Biochemist: Which surface of the target, an archaeal CMP/dCMP-type deaminase domain-containing protein, does this nanobody cover? Here are the sequences, each numbered sequentially rather than by an antibody scheme.

Target: MKLLKLTEEDKKLIDAARNIITQNKIQNNKISCTVGAALISGNKTYKGINLQIETSAPTSICAEMAAIAQMVSSGAKMIRIIVAVRANSKTRWDVFQPCGACRHIISQFGNPWVIISRTGKARLSELYPMPVK

Starting nanobody: QVQLQESGGGLVQAGGSLRLSCAASGSIAGADYLTWYRQAPGKQREWVATMNRNGNTLYASSVEGRFTLSRDNAKNTVYLQMNSLKPEDTAVYYCNLEEGTDQYWGQGTQVTVSS

Backbone model:
Amino acid sequence: MKLLKLTEEDKKLIDAARNIITQNKIQNNKISCTVGAALISGNKTYKGINLQIETSAPTSICAEMAAIAQMVSSGAKMIRIIVAVRANSKTRWDVFQPCGACRHIISQFGNPWVIISRTGKARLSELYPMPVK
Amino acid sequence: QVQLQESGGGLVQAGGSLRLSCAASGSIAGADYLTWYRQAPGKQREWVATMNRNGNTLYASSVEGRFTLSRDNAKNTVYLQMNSLKPEDTAVYYCNLEEGTDQYWGQGTQVTVSS
């Protein structure tokens, strides 16, 4: 897998994903919101937070999907760079690699850089080399 | 190694048109993104327009409706048709190609729009 070092733009995007996580649990601890995502399309940043629904996992929404839905709602249709961050607190956080479902939805919008750690990024095609249609 | 060469820049009156070309030394069919940027004197480089592998396009709001991005895979060339040009479009225009981890830049072509 070819891995590139992060640019300053990439580090700012990590911060954007981290900063959207304002509460870890809501609705009497029945909804967890510990993952934030940020993406760049053209020259604009879009962000989203996950909703993990404790009482019905199939109704949960990934942070990446939320950010992508915001992007599409604004009329944009390409992802250049995307990152997700999982945070349990302001000091306990790290870059969160996309799950298989998120890799698939990301692939519908190009072959972006995916930030996979605090130090490195890879093309989506390295993470999802044989996508289903 | 892909080399990119921009051409088609020049001096034009406001309201006029120019077509920029970006000729590649190799195939552009496999490119993930084909992008034009521009940089005016004393300013940071600005994103203008991108085309992905599927032919989808996205434009900066300042140029949407006036600029059209296209390509000719047989000639390995990307085009930027610029209509209704304004003095604020004055800049050096750069072509960029991304494929996998590889990124290629042209040397730029000057566009000057006079009032």

Structural biologist: Mostly loops. The binder's CDR2 lies along target Ala76 to Met78, CDR1 meets Ile79 and Asn111, and CDR3 reaches Trp113 and Arg123. However plausible, these structures and binding effects are computed, not measured.

Biochemist: What about M51I with T101H? Binder Met51 grazes target Met78, and Thr101 rests against target Lys2, Leu4 and Trp113.

Structural biologist: The pair is predicted to be beneficial and becomes the current lead. Ile51 makes no steady contact, while His101 lies against Trp113 and hydrogen-bonds to target Glu126. That bond may help, but neither edit is isolated.

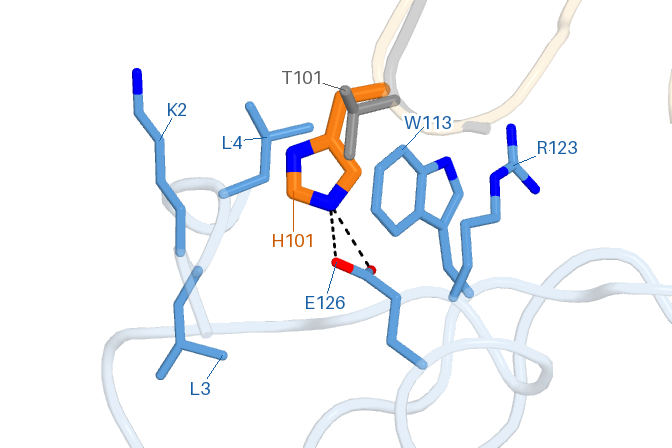
T101H near target Trp113 and Glu126, with the old side chain gray, the new one orange and target residues blue. Only one of the repeated predictions is pictured each time, with dashes for its possible hydrogen bonds; the text counts only contacts that most of the models share.

Biochemist: Binder Leu58 touches target Ser41, Ala76 and Met78. What does L58Y do?

Structural biologist: Predicted affinity falls sharply. Tyrosine contacts target Lys77 and Met78 but leaves Ser41 and Ala76, and binder Asn52 loses Met78. The bulky ring probably displaces CDR2.

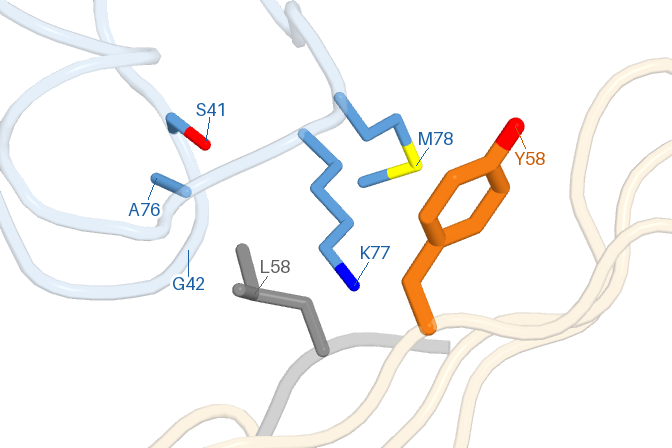
L58Y beside target Ser41, Ala76, Lys77 and Met78.

Biochemist: And D32P with N56Y? Binder Asp32 hydrogen-bonds to target Asn111, while Asn56 brushes target Lys77 and Met78.

Structural biologist: This mutant is predicted to bind far worse, and no reliable pose emerges. Proline cannot supply that side-chain bond and may distort CDR1, though the tyrosine could also be responsible.

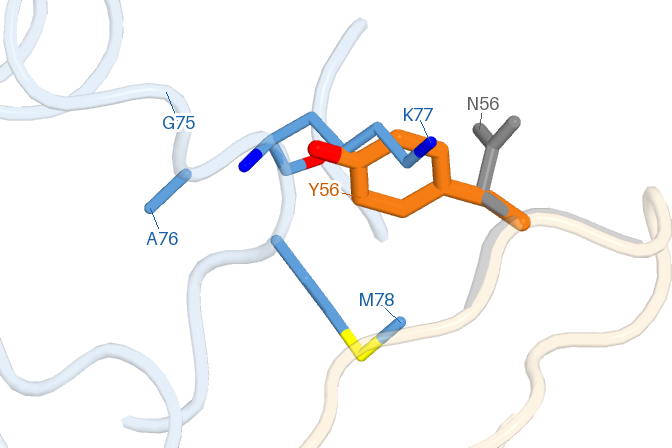
N56Y near target Lys77 and Met78, overlaid on the earlier design's pose.

Biochemist: Suppose Leu58, against target Ser41, Ala76 and Met78, becomes aspartate, L58D?

Structural biologist: That is predicted to strengthen binding, so it joins the current lead. Asp58 sits against Ala76, Lys77 and Met78, hydrogen-bonding to the backbone of the latter two, and binder Thr57 gains a backbone bond to Lys77. A short carboxylate seems well placed to accept bonds from this loop's amides, which leucine cannot do.

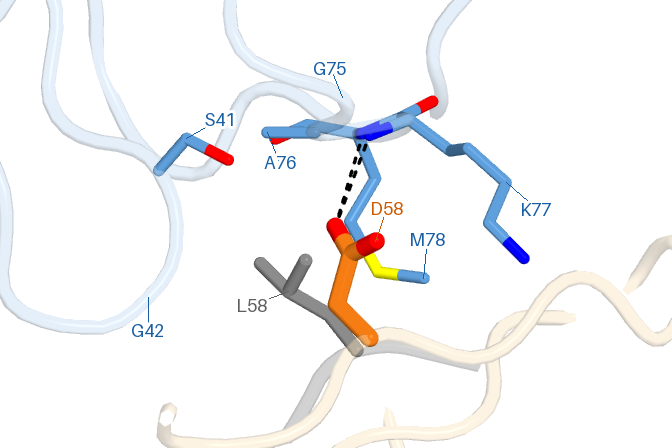
L58D beside target Ala76, Lys77 and Met78.

Biochemist: Next come N52I and N56D. Binder Asn52 leans on target Met78, which Asn56 only skims.

Structural biologist: The predicted effect is positive, and both carry forward. Ile52 keeps Met78, Asp56 settles against target Lys77, and binder Tyr33 shifts its packing from Met78 to Ile79. Isoleucine plausibly suits the greasy methionine, and aspartate the positive lysine, but their contributions cannot be separated.

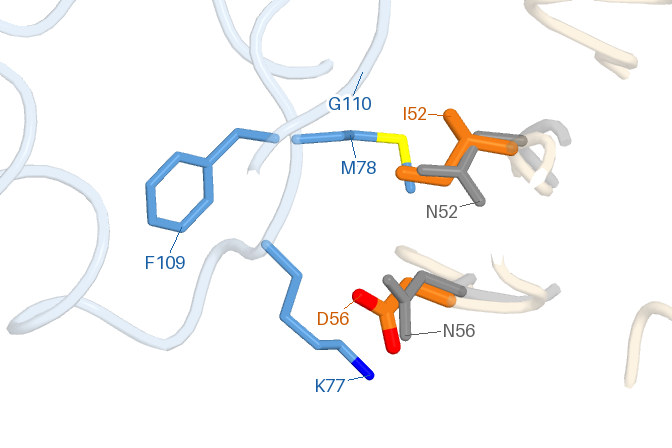
N52I and N56D near target Lys77 and Met78.

Biochemist: Binder Tyr33 contacts target Ile79, Asn111 and Pro112, hydrogen-bonding to the Ile79 and Asn111 backbones. How does Y33H fare?

Structural biologist: It is predicted to be strongly deleterious. Histidine retains only the Asn111 backbone bond, and CDR2 loses contacts too. The smaller ring apparently cannot bridge the two target loops.

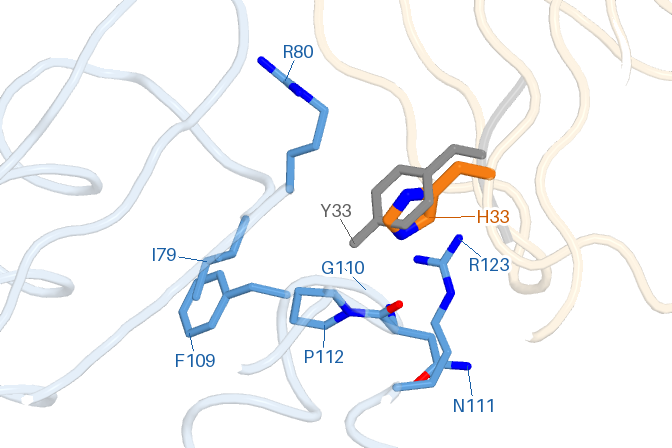
Y33H among target Ile79, Asn111 and Pro112.

Biochemist: What of D32A with T50D? Asp32 bonds to target Asn111, and binder Thr50 touches target Met78.

Structural biologist: Predicted affinity drops steeply, leaving the binding mode uncertain. Alanine forfeits a hydrogen bond, and aspartate would put charge against a nonpolar side chain. Either could be costly.

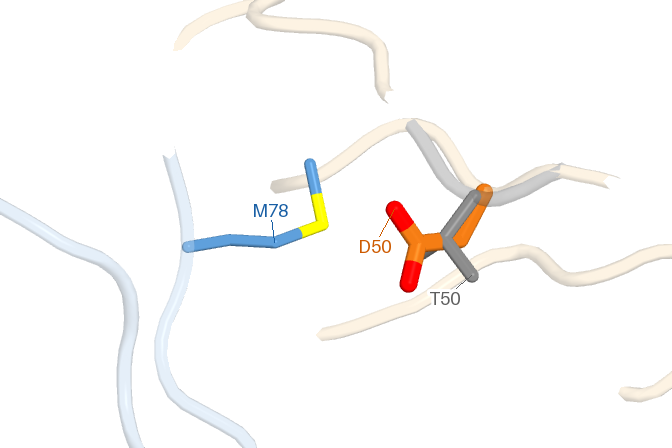
T50D beside target Met78, superimposed on the earlier design's pose.

Biochemist: D58L restores leucine where Asp58 touches target Ala76 and bonds to the Lys77 and Met78 backbone. What happens?

Structural biologist: The mutant is predicted to bind much worse. Leucine still touches Lys77 and Met78, but those bonds vanish, as does the contact between Asp56 and Lys77. Packing alone seems a poor substitute.

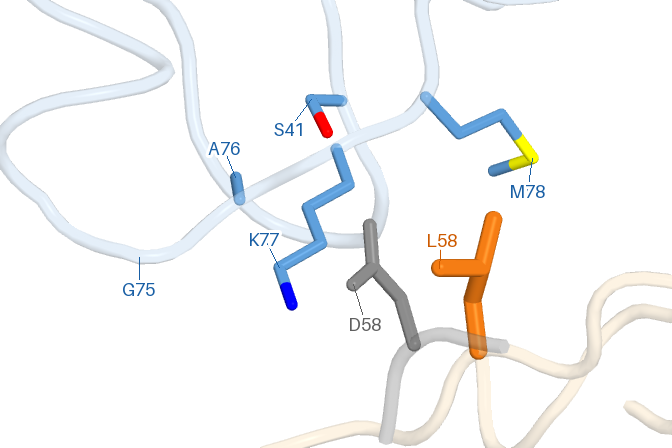
D58L beside target Ala76, Lys77 and Met78.

Biochemist: And I51M with D58E? Ile51 has no stable target contact, while Asp58 holds that same backbone.

Structural biologist: Together they are predicted to weaken binding. Met51 finds no steady partner either. Glu58 keeps the Lys77 backbone bond and adds one to target Ser41, but loses the bond to Met78. Its extra length may spoil the fit, although an effect of Met51 remains possible.

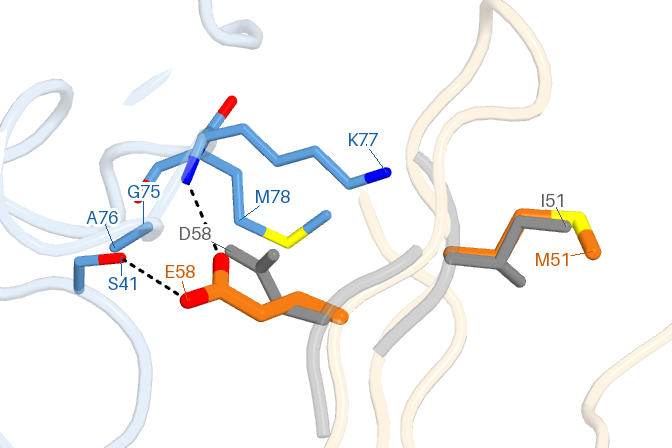
D58E and I51M, with target Ser41, Lys77 and Met78.

Biochemist: Y33W enlarges the ring that spans target Ile79, Asn111 and Pro112. What is the outcome?

Structural biologist: The predicted effect is strongly negative, with no dependable placement of the binder. Tryptophan is broader and lacks the hydroxyl, so it probably cannot reproduce tyrosine's fit and bonding.

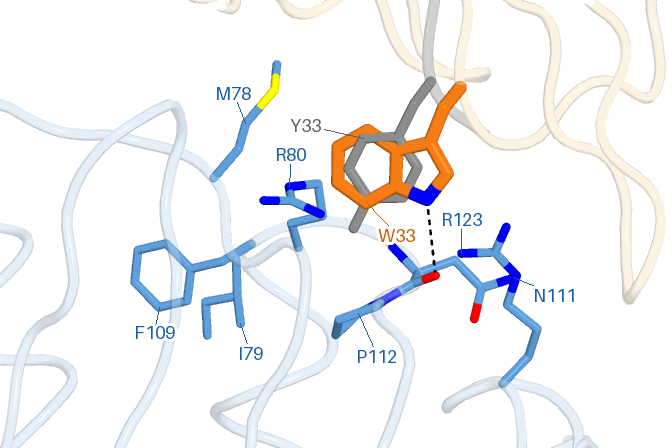
Y33W near target Ile79, Asn111 and Pro112.

Biochemist: Consider Y33K with H101F. Tyr33 bonds to the target Ile79 and Asn111 backbones, and His101 touches Trp113 and bonds to Glu126.

Structural biologist: This combination is predicted to be highly deleterious, and its pose is unresolved. Lysine lacks the flat ring, and phenylalanine cannot hydrogen-bond to Glu126. Losing Tyr33 may suffice, so this says little about Phe101.

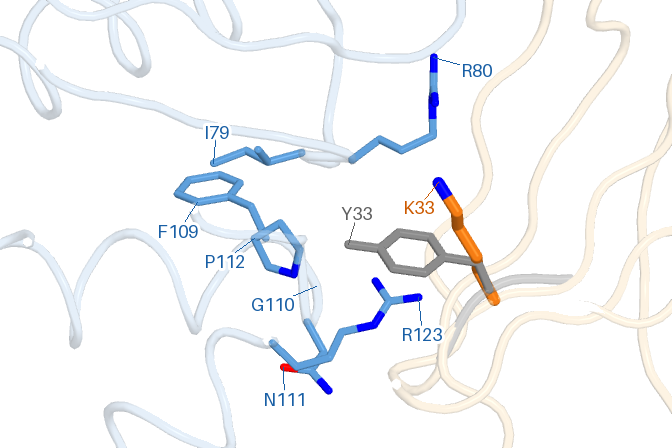
Y33K near target Ile79 and Asn111, laid over the earlier design's pose.

Biochemist: Binder Ile52 rests on target Met78. What about I52W?

Structural biologist: Predicted affinity plunges, and no convincing complex forms. Both asparagine and isoleucine fit here, so the indole is probably too large.

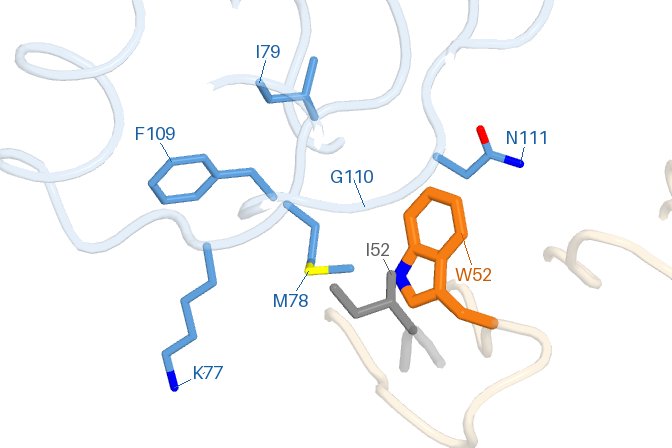
I52W near target Met78, Phe109 and Gly110.

Biochemist: How about T50V with N54Y? Thr50 contacts target Met78, and binder Asn54 just reaches target Gln108.

Structural biologist: They are predicted to bind worse. Val50 keeps Met78 and Tyr54 has no lasting contact, while Tyr33, Asp56 and Asp58 each lose some packing. The interface may shift, but the contacts don't reveal which edit is responsible.

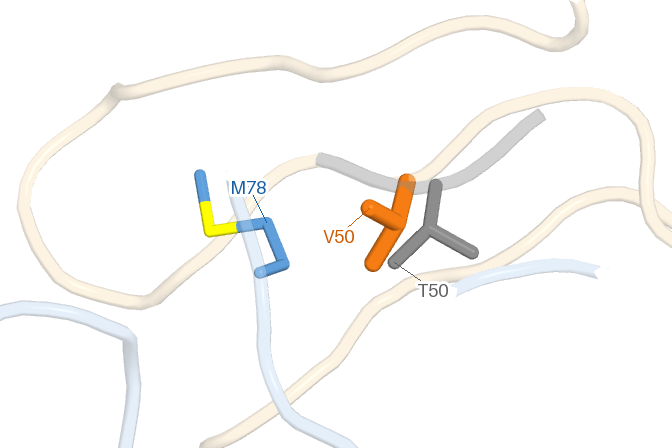
T50V beside target Met78.

Biochemist: Y33D puts a carboxylate where tyrosine meets target Ile79, Asn111 and Pro112. How does that compare?

Structural biologist: It is predicted to weaken binding greatly, with no trustworthy pose. Aspartate is likely too short to span the loops, and its charge may repel their backbone carbonyls.

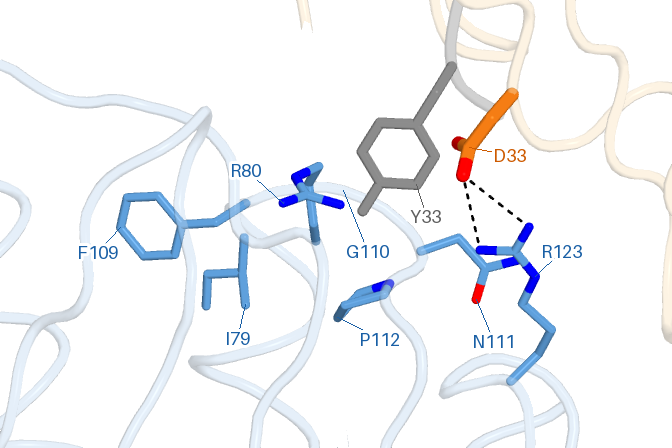
Y33D near target Ile79, Asn111 and Pro112.

Biochemist: What if D58L accompanies H101R? Asp58 grips the target Lys77 and Met78 backbone, and His101 meets Trp113 and Glu126.

Structural biologist: The predicted effect is large and negative. Arg101 keeps Trp113, forms a salt bridge with Glu126 and bonds to the target Lys2 backbone, but Leu58 lacks aspartate's backbone bonds. D58L alone carries a large predicted penalty, so arginine may be harmless, though it brings no rescue.

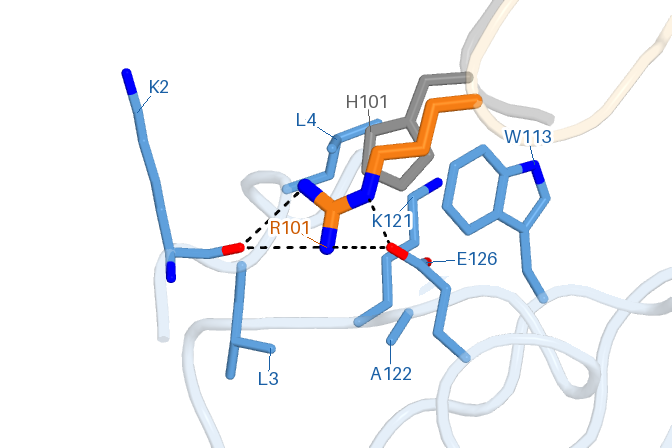
H101R among target Lys2, Trp113 and Glu126.

Biochemist: And Y33V with G100Q? Tyr33 links target Ile79 and Asn111, while binder Gly100 makes a backbone hydrogen bond to target Arg123.

Structural biologist: Predicted affinity falls a long way, and the binder cannot be placed reliably. Valine offers neither tyrosine's reach nor its hydroxyl. Glutamine might also strain CDR3, but that cannot be judged separately.

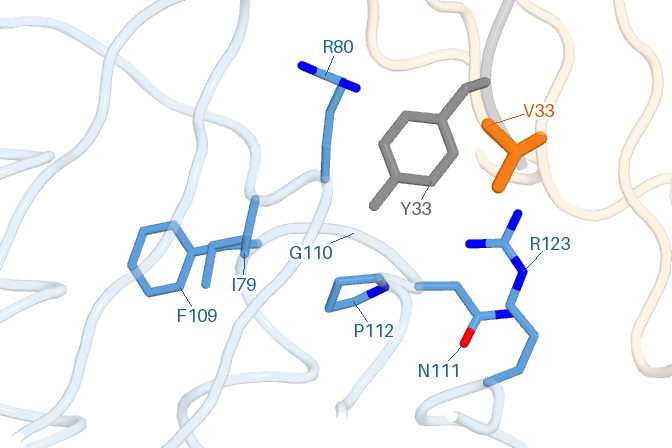
Y33V near target Ile79, Asn111 and Pro112.

Biochemist: Asn54 makes only glancing contact with target Gln108. What does N54R do?

Structural biologist: It is predicted to be neutral, so the current lead stands. Arginine bonds to the Gln108 backbone, while Asp56 loses Lys77. The gain and loss may cancel.

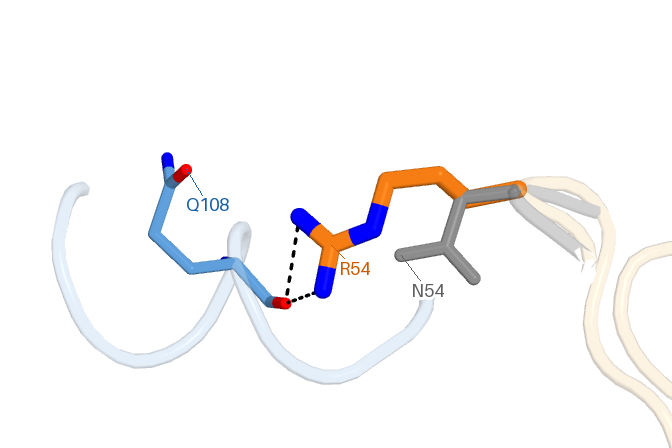
N54R beside target Gln108.

Biochemist: Which design comes out best overall?

Structural biologist: The one carrying M51I, N52I, N56D, L58D and T101H. It is predicted to bind far better than the start, with a confidently modelled interface.

Final nanobody: QVQLQESGGGLVQAGGSLRLSCAASGSIAGADYLTWYRQAPGKQREWVATIIRNGDTDYASSVEGRFTLSRDNAKNTVYLQMNSLKPEDTAVYYCNLEEGHDQYWGQGTQVTVSS

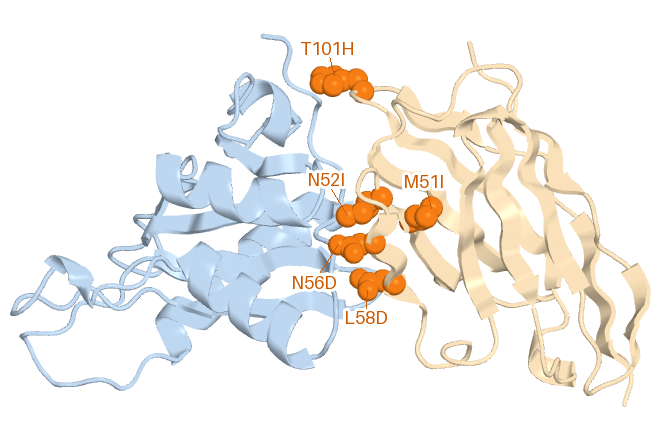
The final complex, with the target pale blue, the binder pale orange and side chains that differ from the start as orange spheres.

Biochemist: So what does this target want from a binder?

Structural biologist: Most clearly, the predictions favor tyrosine at binder position 33, bridging target Ile79 and Asn111, and aspartate at 58, bonding to the Lys77 and Met78 backbone. With support only from paired edits, they favor isoleucine at 51, compact uncharged residues at 50 and 52 against Met78, aspartate at 56 beside Lys77, aspartate at 32 for Asn111, and a hydrogen-bond donor such as histidine at 101 by Trp113 and Glu126.

Binder Glu98 and Gly100 hold target Arg123, and framework Trp47 covers Gly42 and Asn43, though none is varied alone. The predictions argue against replacing Tyr33, putting bulky rings at 52 or 58, or trading Asp58's backbone bonds for hydrophobic packing.